The target is a C-type lectin domain-containing protein, and the chain shown may be a single domain of it. C-type lectin domains are a widespread fold, and many of them bind carbohydrates.

Target sequence: MRANHLDNAFLMSVWKCCPEGWRPFQESCYYFSDDQMPWNESQQKCSGMGSQLVVINTEAEQEIQMKYRQNGINLYIGLQAQEAGQWRWADQTPYNVTAAFWRPGEPSDDPNELCVVIHHKTENLQNWNDVPCTTRSSRICETAAETL

The site centers on the target's strand from M12 to C17, where W15 offers a broad aromatic surface. F10 and L11 lead into this strand, and C18, P19, W22, R23, P24, F25, Q26 and E27 continue the site beyond it. L148, near the chain's end, adds a greasy patch. The site is thus largely hydrophobic, with charge at K16, R23 and E27 and exposed backbone along the strand.

The binder is a 93-residue miniprotein with two helices and three strands.

Starting design: MLTKEQVEEQLDEIKETLKKYESKMAGVKGKGIPKEAYEKGMKELLKNLEELLSSGKVKPNDKIILFLMVGKDSMELIVMVPKKQYIFTQPLN

Predicted structure:
């Protein structure tokens, strides 16, 4: 691979690729599953594919997750709590409440609802819902795109 | 706005990189696709890219990210520029 260097008005382009069946966005690849399972098993499935449950950092990233979801299917994301209100991302990215996309009135105060899905019936960007982590749901996995 | 010369230089570098990694790209997605169909599709996708680079929608010093996605029935070139993406799709039938 030869490194390109920029001239004054020269573009820098980079080729990237995703595994077959994964959808690209920016620096990442995303996999939308059809099978349903609890949160821990969902995380293990993503890990087995060299990935993790999706971490949503920006509105643009939230928009693409909505764009590719199937109707009627909830989707686990990589947000989990050990105690109500103590949300942590799977990749240790700090949780920021002002960058969250909760449904109105969520998250609940229920101490048993410690995992998060994208809710299938909510048709706007504010569609996160807390659920018990034993709930069976599909998932979104995320991995870095390979630079060629 | 890119000049004609800048577009040509960028396309040459993009094509050189694609040629260098063509077998890896084809191997990742190449099963079931005749080479002639792939080459014809690629030529059209690169023509779409040239038109995009010439359009004024890509500025000098923009960083762009390119994805090539090849399925059974189509090829897609996804071009990501700051704050926007363009998707070009070419059928393989």
């Amino acid at each position: 691979m030869r490194a390109n260097h920029l001239d004054n008005a020269f573009l820098m382009s980079v080729w990237k690729c995703c595994p077959e069946g994964w959808r690209p966005f920016q620096e990442s690849c995303y996999y939308f599953s059809d099978d349903q399972m609890p949160w821990n098993e969902s995380q293990q499935k993503c890990s087995g594919m060299g990935s993790q449950l999706v971490v949503i950092n920006t509105e643009a990233e939230q928009e693409i997750q909505m764009k590719y979801r199937q109707n009627g299917i909830n989707l686990y994301i990589g947000l989990q709590a050990q105690e109500a209100g103590q949300w942590r991302w799977a990749d240790q990215t700090p949780y920021n409440v002002t960058a969250a996309f909760w449904r109105p009135g969520e998250p609940s105060d229920d101490p048993n609802e410690l995992c998060v899905v994208i809710h299938h019936k909510t048709e706007n960007l504010q569609n996160w819902n807390d659920v018990p982590c034993t709930t069976r749901s599909s998932r979104i996995c995320e991995t870095a795109a390979e630079t060629l | 706005m890119l000049t004609k010369e800048q577009v040509e230089e960028q396309l040459d570098e993009i094509k050189e990189t694609l040629k260098k990694y063509e077998s890896k790209m084809a191997g990742v997605k190449g099963k079931g696709i005749p080479k002639e169909a792939y080459e014809k599709g690629m030529k059209e996708l690169l023509k779409n890219l040239e038109e995009l680079l010439s359009s004024g929608k890509v500025k000098p010093n923009d960083k762009i990210i390119l994805f090539l996605m090849v399925g059974k029935d189509s090829m897609e070139l996804i071009v990501m520029v700051p704050k926007k993406q363009y998707i070009f799709t070419q059928p393989l039938n």

In the starting design, binder helix 1 lies over target residues F10, L11 and W15, while binder strand 1 pairs with the target strand through the backbones of I64 and L66. Binder F67 reaches K16, C17, C18, P24 and A145 of the target. Every complex described here is a computed model, and every outcome is a prediction drawn from such models, not a measurement. Each step is compared with the working design, the best so far, which changes only when a step improves on it.

Step 1: I14V

I14 sits on binder helix 1, where it packs against target S13 and W15. The edit trims it to valine. The result is a poorer predicted binder, and I14 stays. V14 still meets W15 but loses S13, although K63 gains a salt bridge with target E27. The smaller side chain probably fills less of the space beside the strand.

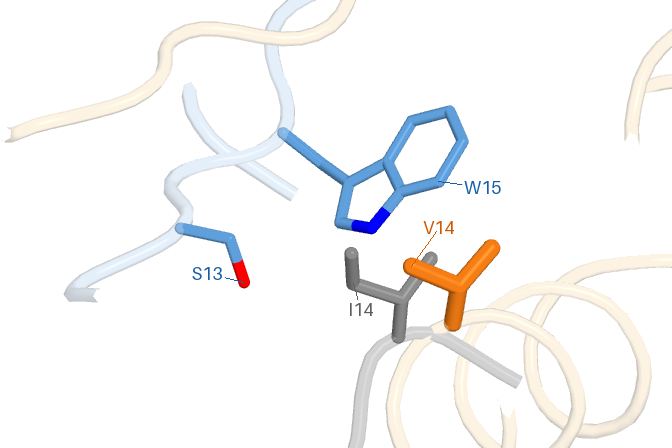
Close-up of I14V with target residues S13 and W15; the old side chain is gray, the new one orange and the target blue. In every panel, a dashed line is a polar contact in that particular model; the text counts only contacts that most of the models share.

Step 2: M25H/I65V/L66H

M25, in the loop after helix 1, packs on target L148. On strand 1, I65 lies on K16, and L66 covers W15 while its backbone pairs with V14 and K16. Predicted binding is far weaker with the three edits together, so none is kept. The model no longer places the binder reliably. Polar histidine in place of L66 may suit W15's greasy surroundings poorly, but the edits are not separated.

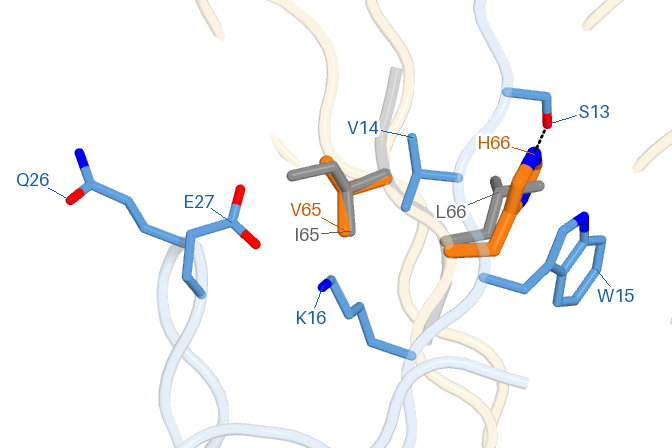
Close-up of L66H and I65V near target residues S13, V14, W15, K16, Q26 and E27.

Step 3: Q6W/T17I/K63L

Two of these edits are on helix 1: Q6 contacts target A9 and hydrogen-bonds to its backbone, and T17 packs on W15. K63, on strand 1, only grazes M12 and V14. The predicted effect is strongly negative, and the working design is unchanged. No dependable placement remains from which to read new contacts. Tryptophan may simply be too bulky at position 6, though either companion could be responsible.

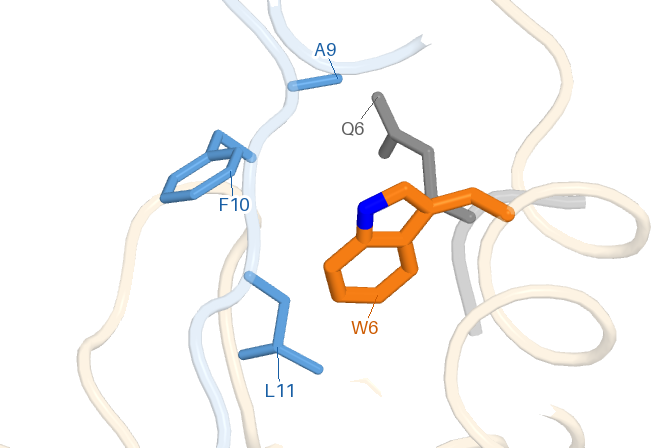
Close-up of Q6W near target residues A9, F10 and L11.

Step 4: Q10K

Q10, on helix 1, packs on target L11 and hydrogen-bonds to S13. Lysine here gives a better predicted binder, and K10 joins the working design. It now covers both F10 and L11 and hydrogen-bonds to the backbone of L11. Nearby, L2 reaches F10, K63 meets M12 and I64 touches L11. A likely reason is that lysine pairs a long greasy chain with a polar end, which suits this mixed surface.

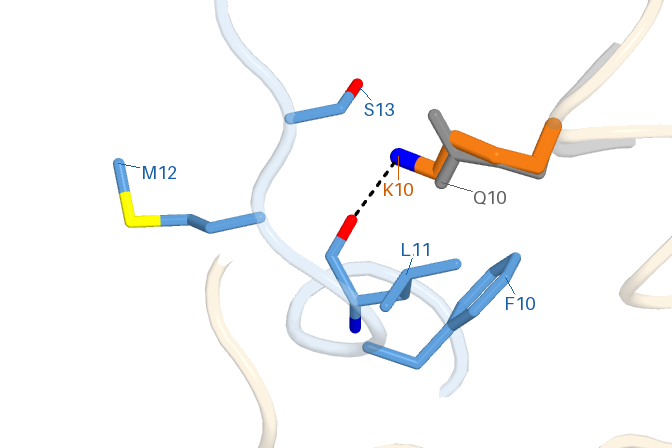
Close-up of Q10K near target residues F10, L11, M12 and S13.

Step 5: Y21M/L77V/Q85N

Y21, on helix 1, packs on target L148; L77, on strand 2, packs on W15; Q85, on strand 3, lies at the fringe of F25 and K67. Together the edits make a far poorer predicted binder and are dropped. M21 keeps L148 and adds W15, but V77 loses its hold on the target. K24 also gives up its salt bridge with E146. The shorter valine may no longer reach W15, though the loss cannot be pinned on it alone.

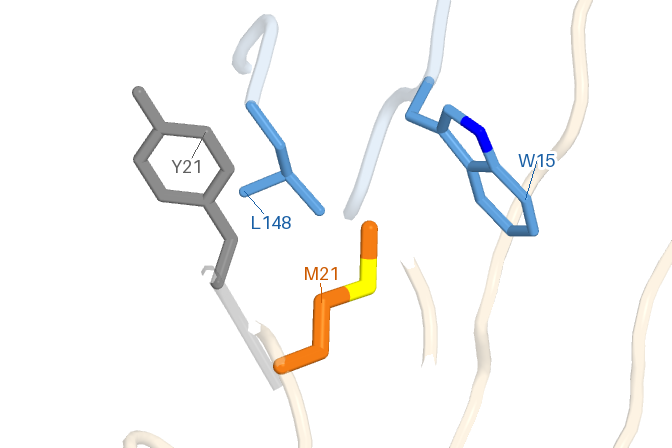
Close-up of Y21M near target residues W15 and L148.

Step 6: M25V/K63L/I64L

M25 now packs on target W15 as well as L148. K63 touches M12, and I64 packs on L11 and S13 while its backbone pairs with M12 and V14. Predicted binding is much weaker, and all three edits are set aside. L63 and L64 keep the contacts of the residues they replace, whereas V25 makes no steady one. Valine's shorter side chain may explain that gap, but not necessarily the whole loss.

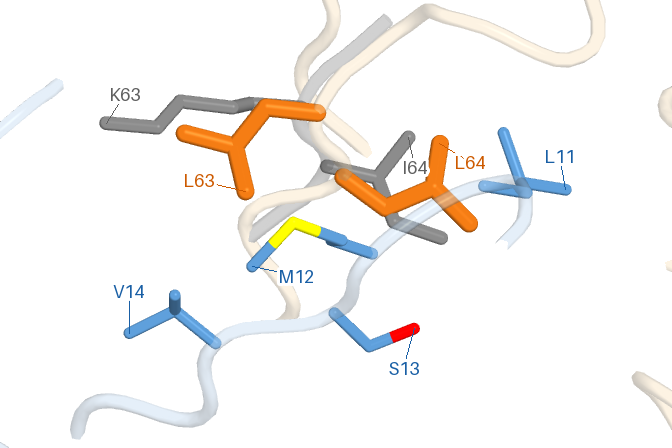
Close-up of I64L and K63L near target residues L11, M12, S13 and V14.

Step 7: E13D/V58I/F67H

E13, on helix 1, sits at the margin of target S13, and V58, in the loop before strand 1, packs on L11. F67 fills the area around K16, C17, C18, P24 and A145. The predicted effect is negative, and large; the working design stands. The complex loses its reliable placement. Histidine is smaller and more polar than phenylalanine, so it may fill this area less well, but the edits came as a set.

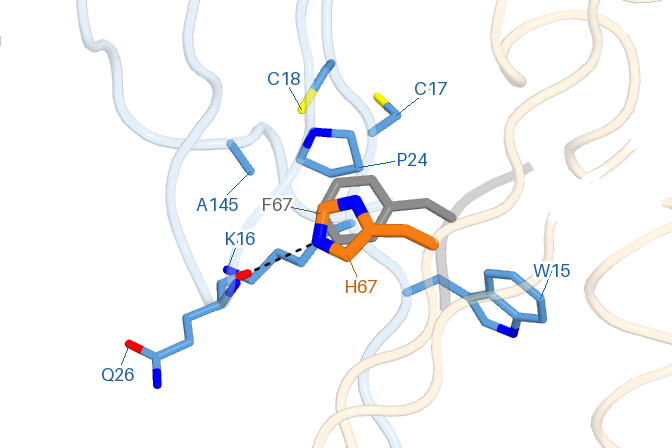
Close-up of F67H near target residues W15, K16, C17, C18, P24, Q26 and A145.

Step 8: I14V/L68N/M80N

I14 now packs on target W15 and hydrogen-bonds to its backbone. L68, on strand 1, skims W15, while M80, on strand 2, packs on P24, F25 and Q26. This combination is a better predicted binder, and all three edits are carried forward. N80 gives up P24 and F25 but hydrogen-bonds to the backbone of Q26. E76 gains a salt bridge with R23, and V81 a backbone hydrogen bond to Q26; Y21 and K24 lose their contacts with L148. Polar asparagine may suit Q26 well. I14V did worse alone in step 1, so its own share here is unclear.

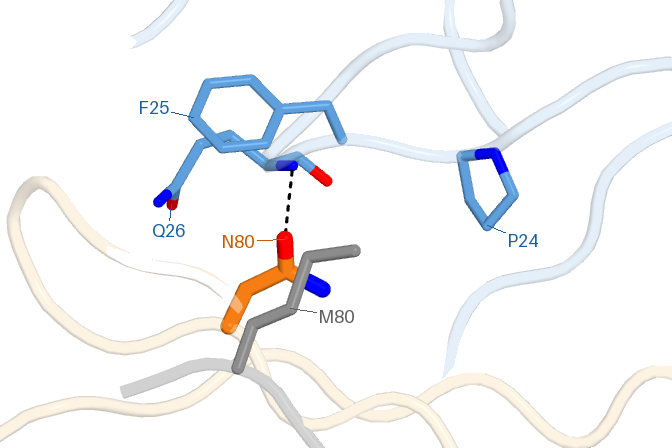
Close-up of M80N near target residues P24, F25 and Q26.

Step 9: L2I/L18E/L66V

L2, near the binder's start, packs on target F10 and L11. L18, on helix 1, covers W15, as does L66 on strand 1. Predicted binding is far weaker, and the edits are not adopted. The binder shifts on the target, and E18 merely brushes L148. V66 keeps both its W15 contact and its backbone pairing. Putting a charge where L18 met W15 is a plausible cause, though not an isolated one.

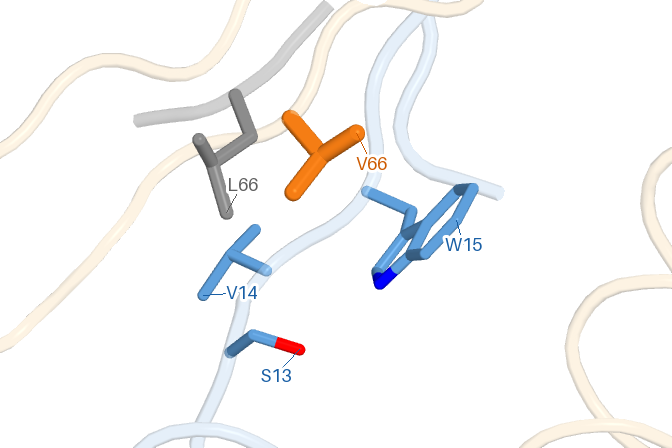
Close-up of L66V near target residues S13, V14 and W15.

Step 10: D62Q

D62, at the start of strand 1, sits beside target L11 and M12 with little real contact. Changed alone to glutamine, it yields a much poorer predicted binder, and D62 is retained. The binder shifts, Q62 finds no steady partner, and I65 loses V14. These small changes do not explain so large a drop.

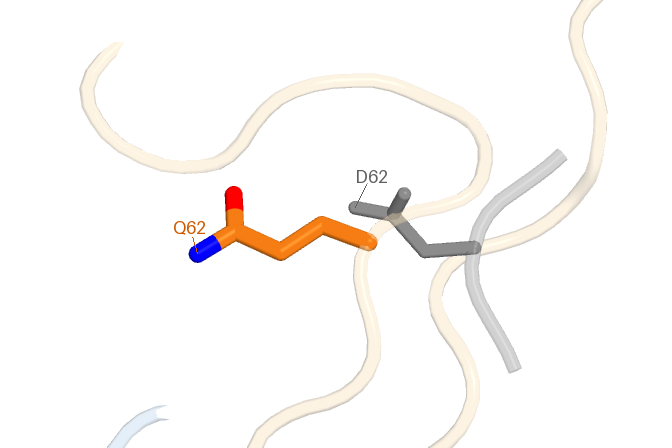
Close-up of D62Q, with the old binder laid onto the new pose; no target residue is close enough to be drawn.

Step 11: Q6L/M25E/I64V

In the working design Q6 packs on target F10, M25 lies at the edge of L148, and I64 covers L11 and S13 while pairing with the strand. The three edits bring a large predicted loss, and the earlier residues remain. No trustworthy placement is left. Glutamate's charge is a poor match for greasy L148, which may contribute, but the set does not show which edit matters most.

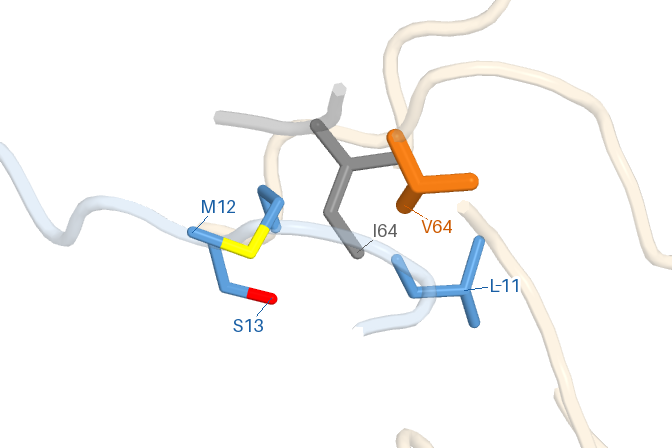
Close-up of I64V, with the variant laid onto the earlier design's pose, near target residues L11, M12 and S13.

Step 12: E13S/L66Y/F67L

E13 still only skirts target S13. L66 packs on W15 within the paired strand, and F67 again covers K16, C17, C18, P24 and A145. With all three changed, the design is a far poorer predicted binder, so the working design carries on as before. Its placement can no longer be trusted. Leucine lacks the aromatic ring of F67 and may cover this patch less fully, although L66Y could be equally to blame.

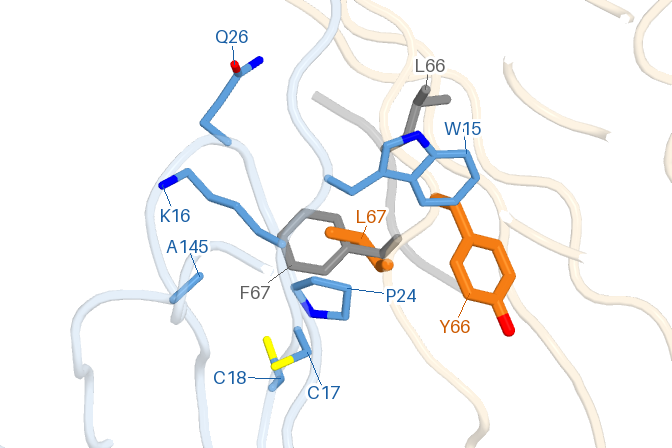
Close-up of F67L and L66Y, with the variant laid onto the earlier design's pose, near target residues W15, K16, C17, C18, P24, Q26 and A145.

Step 13: E9Y/K63F/I87Q

E9, on helix 1, packs on target H5 and F10 and hydrogen-bonds to H5. K63 lies close to M12, and I87, on strand 3, close to R23, K67 and Y68, both without firm contact. The predicted effect is strongly negative, and the edits go no further. The model offers no clear placement. Tyrosine removes the charge of E9 and adds bulk, either of which may hurt, but the three effects remain entangled.

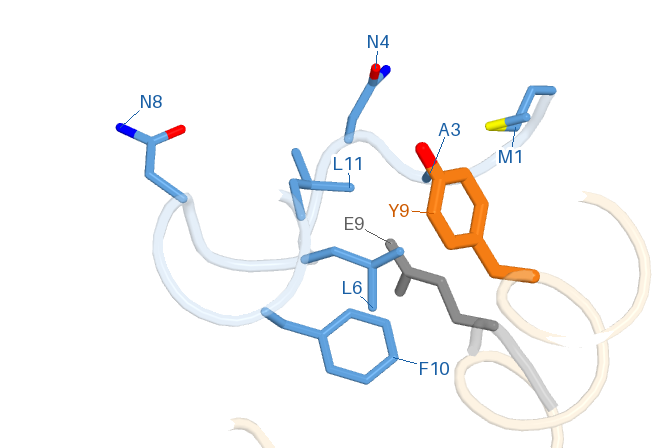
Close-up of E9Y near target residues M1, A3, N4, L6, N8, F10 and L11.

Step 14: L53P

L53, on helix 2, comes near target L11 but scarcely engages it. Proline in its place makes a far poorer predicted binder, and L53 is restored. P53 does pack on F10, and K24 and K63 gain salt bridges with E146 and E27. However, the binder moves, and Q6, E9 and V58 lose their packing. Proline tends to disrupt helices, which probably outweighs the new contacts.

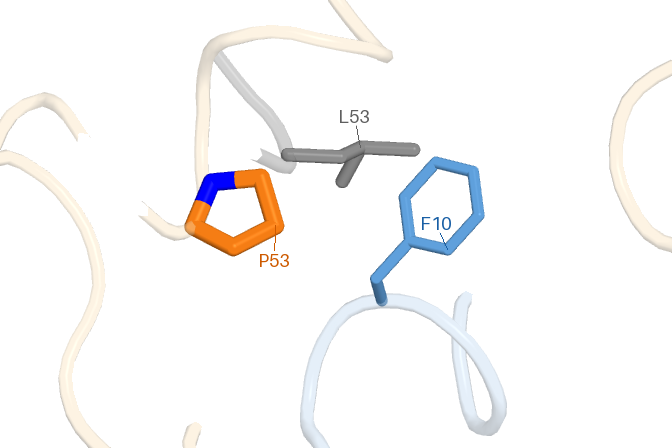
Close-up of L53P, with the old binder laid onto the new pose, near target residue F10.

Step 15: P60I

P60 lies in the loop leading into strand 1, and its backbone hydrogen-bonds with that of target L11. Predicted binding falls sharply with isoleucine, so P60 stays. The binder has no settled position in the model. Isoleucine is greasy too, so lost rigidity in the loop is a more likely cause than lost hydrophobicity.

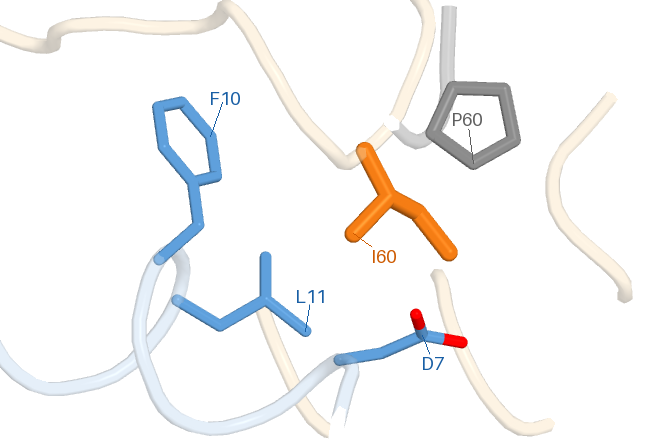
Close-up of P60I near target residues D7, F10 and L11.

Step 16: Y38F/N80Q/K83N

Y38, on helix 2, has no steady target contact. N80 packs on target Q26 and hydrogen-bonds to its backbone, and K83, in the loop before strand 3, is just within reach of Q26 and A60. The trio is a much poorer predicted binder and is rejected. Q80 keeps its hydrogen bond and even adds F25. The losses lie elsewhere: L18 leaves W15, and I65 leaves V14 and E27. The contacts at the edited positions do not account for this.

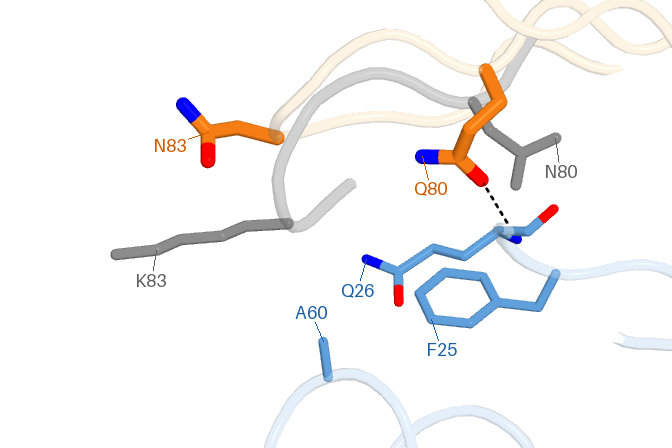
Close-up of N80Q and K83N near target residues F25, Q26 and A60.

Step 17: D62Q/K83N/K84D

D62 and K83 have only marginal contacts, with target L11 and M12 and with Q26 and A60 respectively. K84, on strand 3, is similarly loose beside Q26. Changed together, they give a better predicted binder, and the working design takes up all three. The backbone of Q62 now pairs with that of M12, and the backbone of D84 hydrogen-bonds to Q26. K63 forms a salt bridge with E27, and M25 packs on L148. D62Q failed alone in step 10, so the benefit seems to depend on the combination.

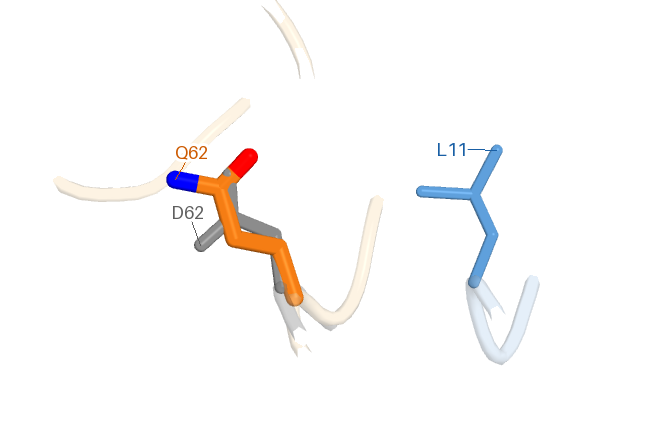
Close-up of D62Q near target residue L11.

Step 18: A26Y/Q62I/I64T

A26, in the loop after helix 1, has no steady target contact. Q62 pairs with M12 through its backbone, and I64 packs on L11 and S13 while pairing with M12 and V14. The predicted effect of the set is severely negative, and the working design keeps its residues. Again the model cannot settle on a placement. Threonine is smaller and more polar than isoleucine, a likely handicap beside L11, but its effect is not isolated.

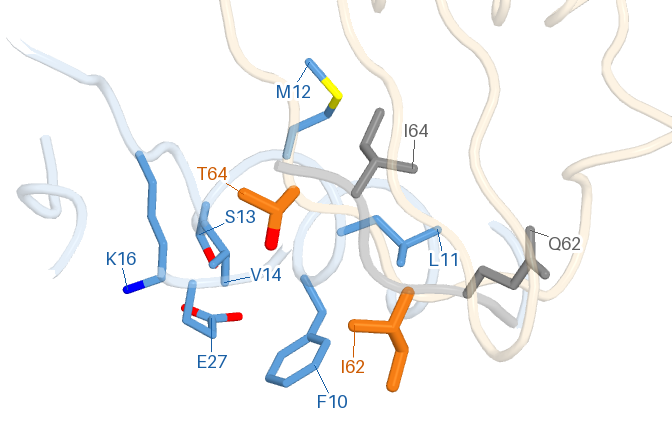
Close-up of I64T and Q62I near target residues F10, L11, M12, S13, V14, K16 and E27.

Overall best

The design from step 17 is the best of the series and a far better predicted binder than the start. It carries Q10K, I14V, D62Q, L68N, M80N, K83N and K84D.

Final design: MLTKEQVEEKLDEVKETLKKYESKMAGVKGKGIPKEAYEKGMKELLKNLEELLSSGKVKPNQKIILFNMVGKDSMELIVNVPNDQYIFTQPLN

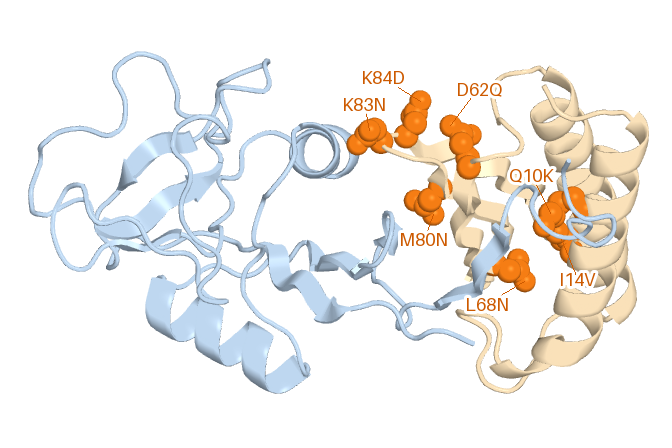
The whole final complex, with the target pale blue, the binder pale orange and the side chains that differ from the start shown as orange spheres.

What this target wants from a binder

The predictions favor a binder strand that pairs with the target's M12 to K16 stretch, backed by a helix over F10, L11 and W15. On that strand, positions 64 and 66 carry greasy side chains, isoleucine and leucine, and F67 covers the patch from K16 to P24. Every set that altered one of these three did far worse, although none was tested alone.

On helix 1, lysine at position 10 is the clearest gain, because it was tested by itself. L18 and T17 pack on W15, and the charge at position 18 appeared in a losing set. Position 14 accepts valine in the final design, but valine did worse alone in the starting one. M25 serves W15 and L148; histidine, valine and glutamate there all came in sets that lost.

At the edges, polar residues fit. N80 hydrogen-bonds to the backbone of Q26, E76 faces R23, and K63 faces E27; replacing K63 with leucine or phenylalanine never accompanied a gain. Glutamine at position 62 is favored only alongside K83N and K84D.

The predictions advise most firmly against disturbing the frame: L53P and P60I each did far worse alone. They also favor testing edits singly where possible, since many of these losses cannot be traced to one residue.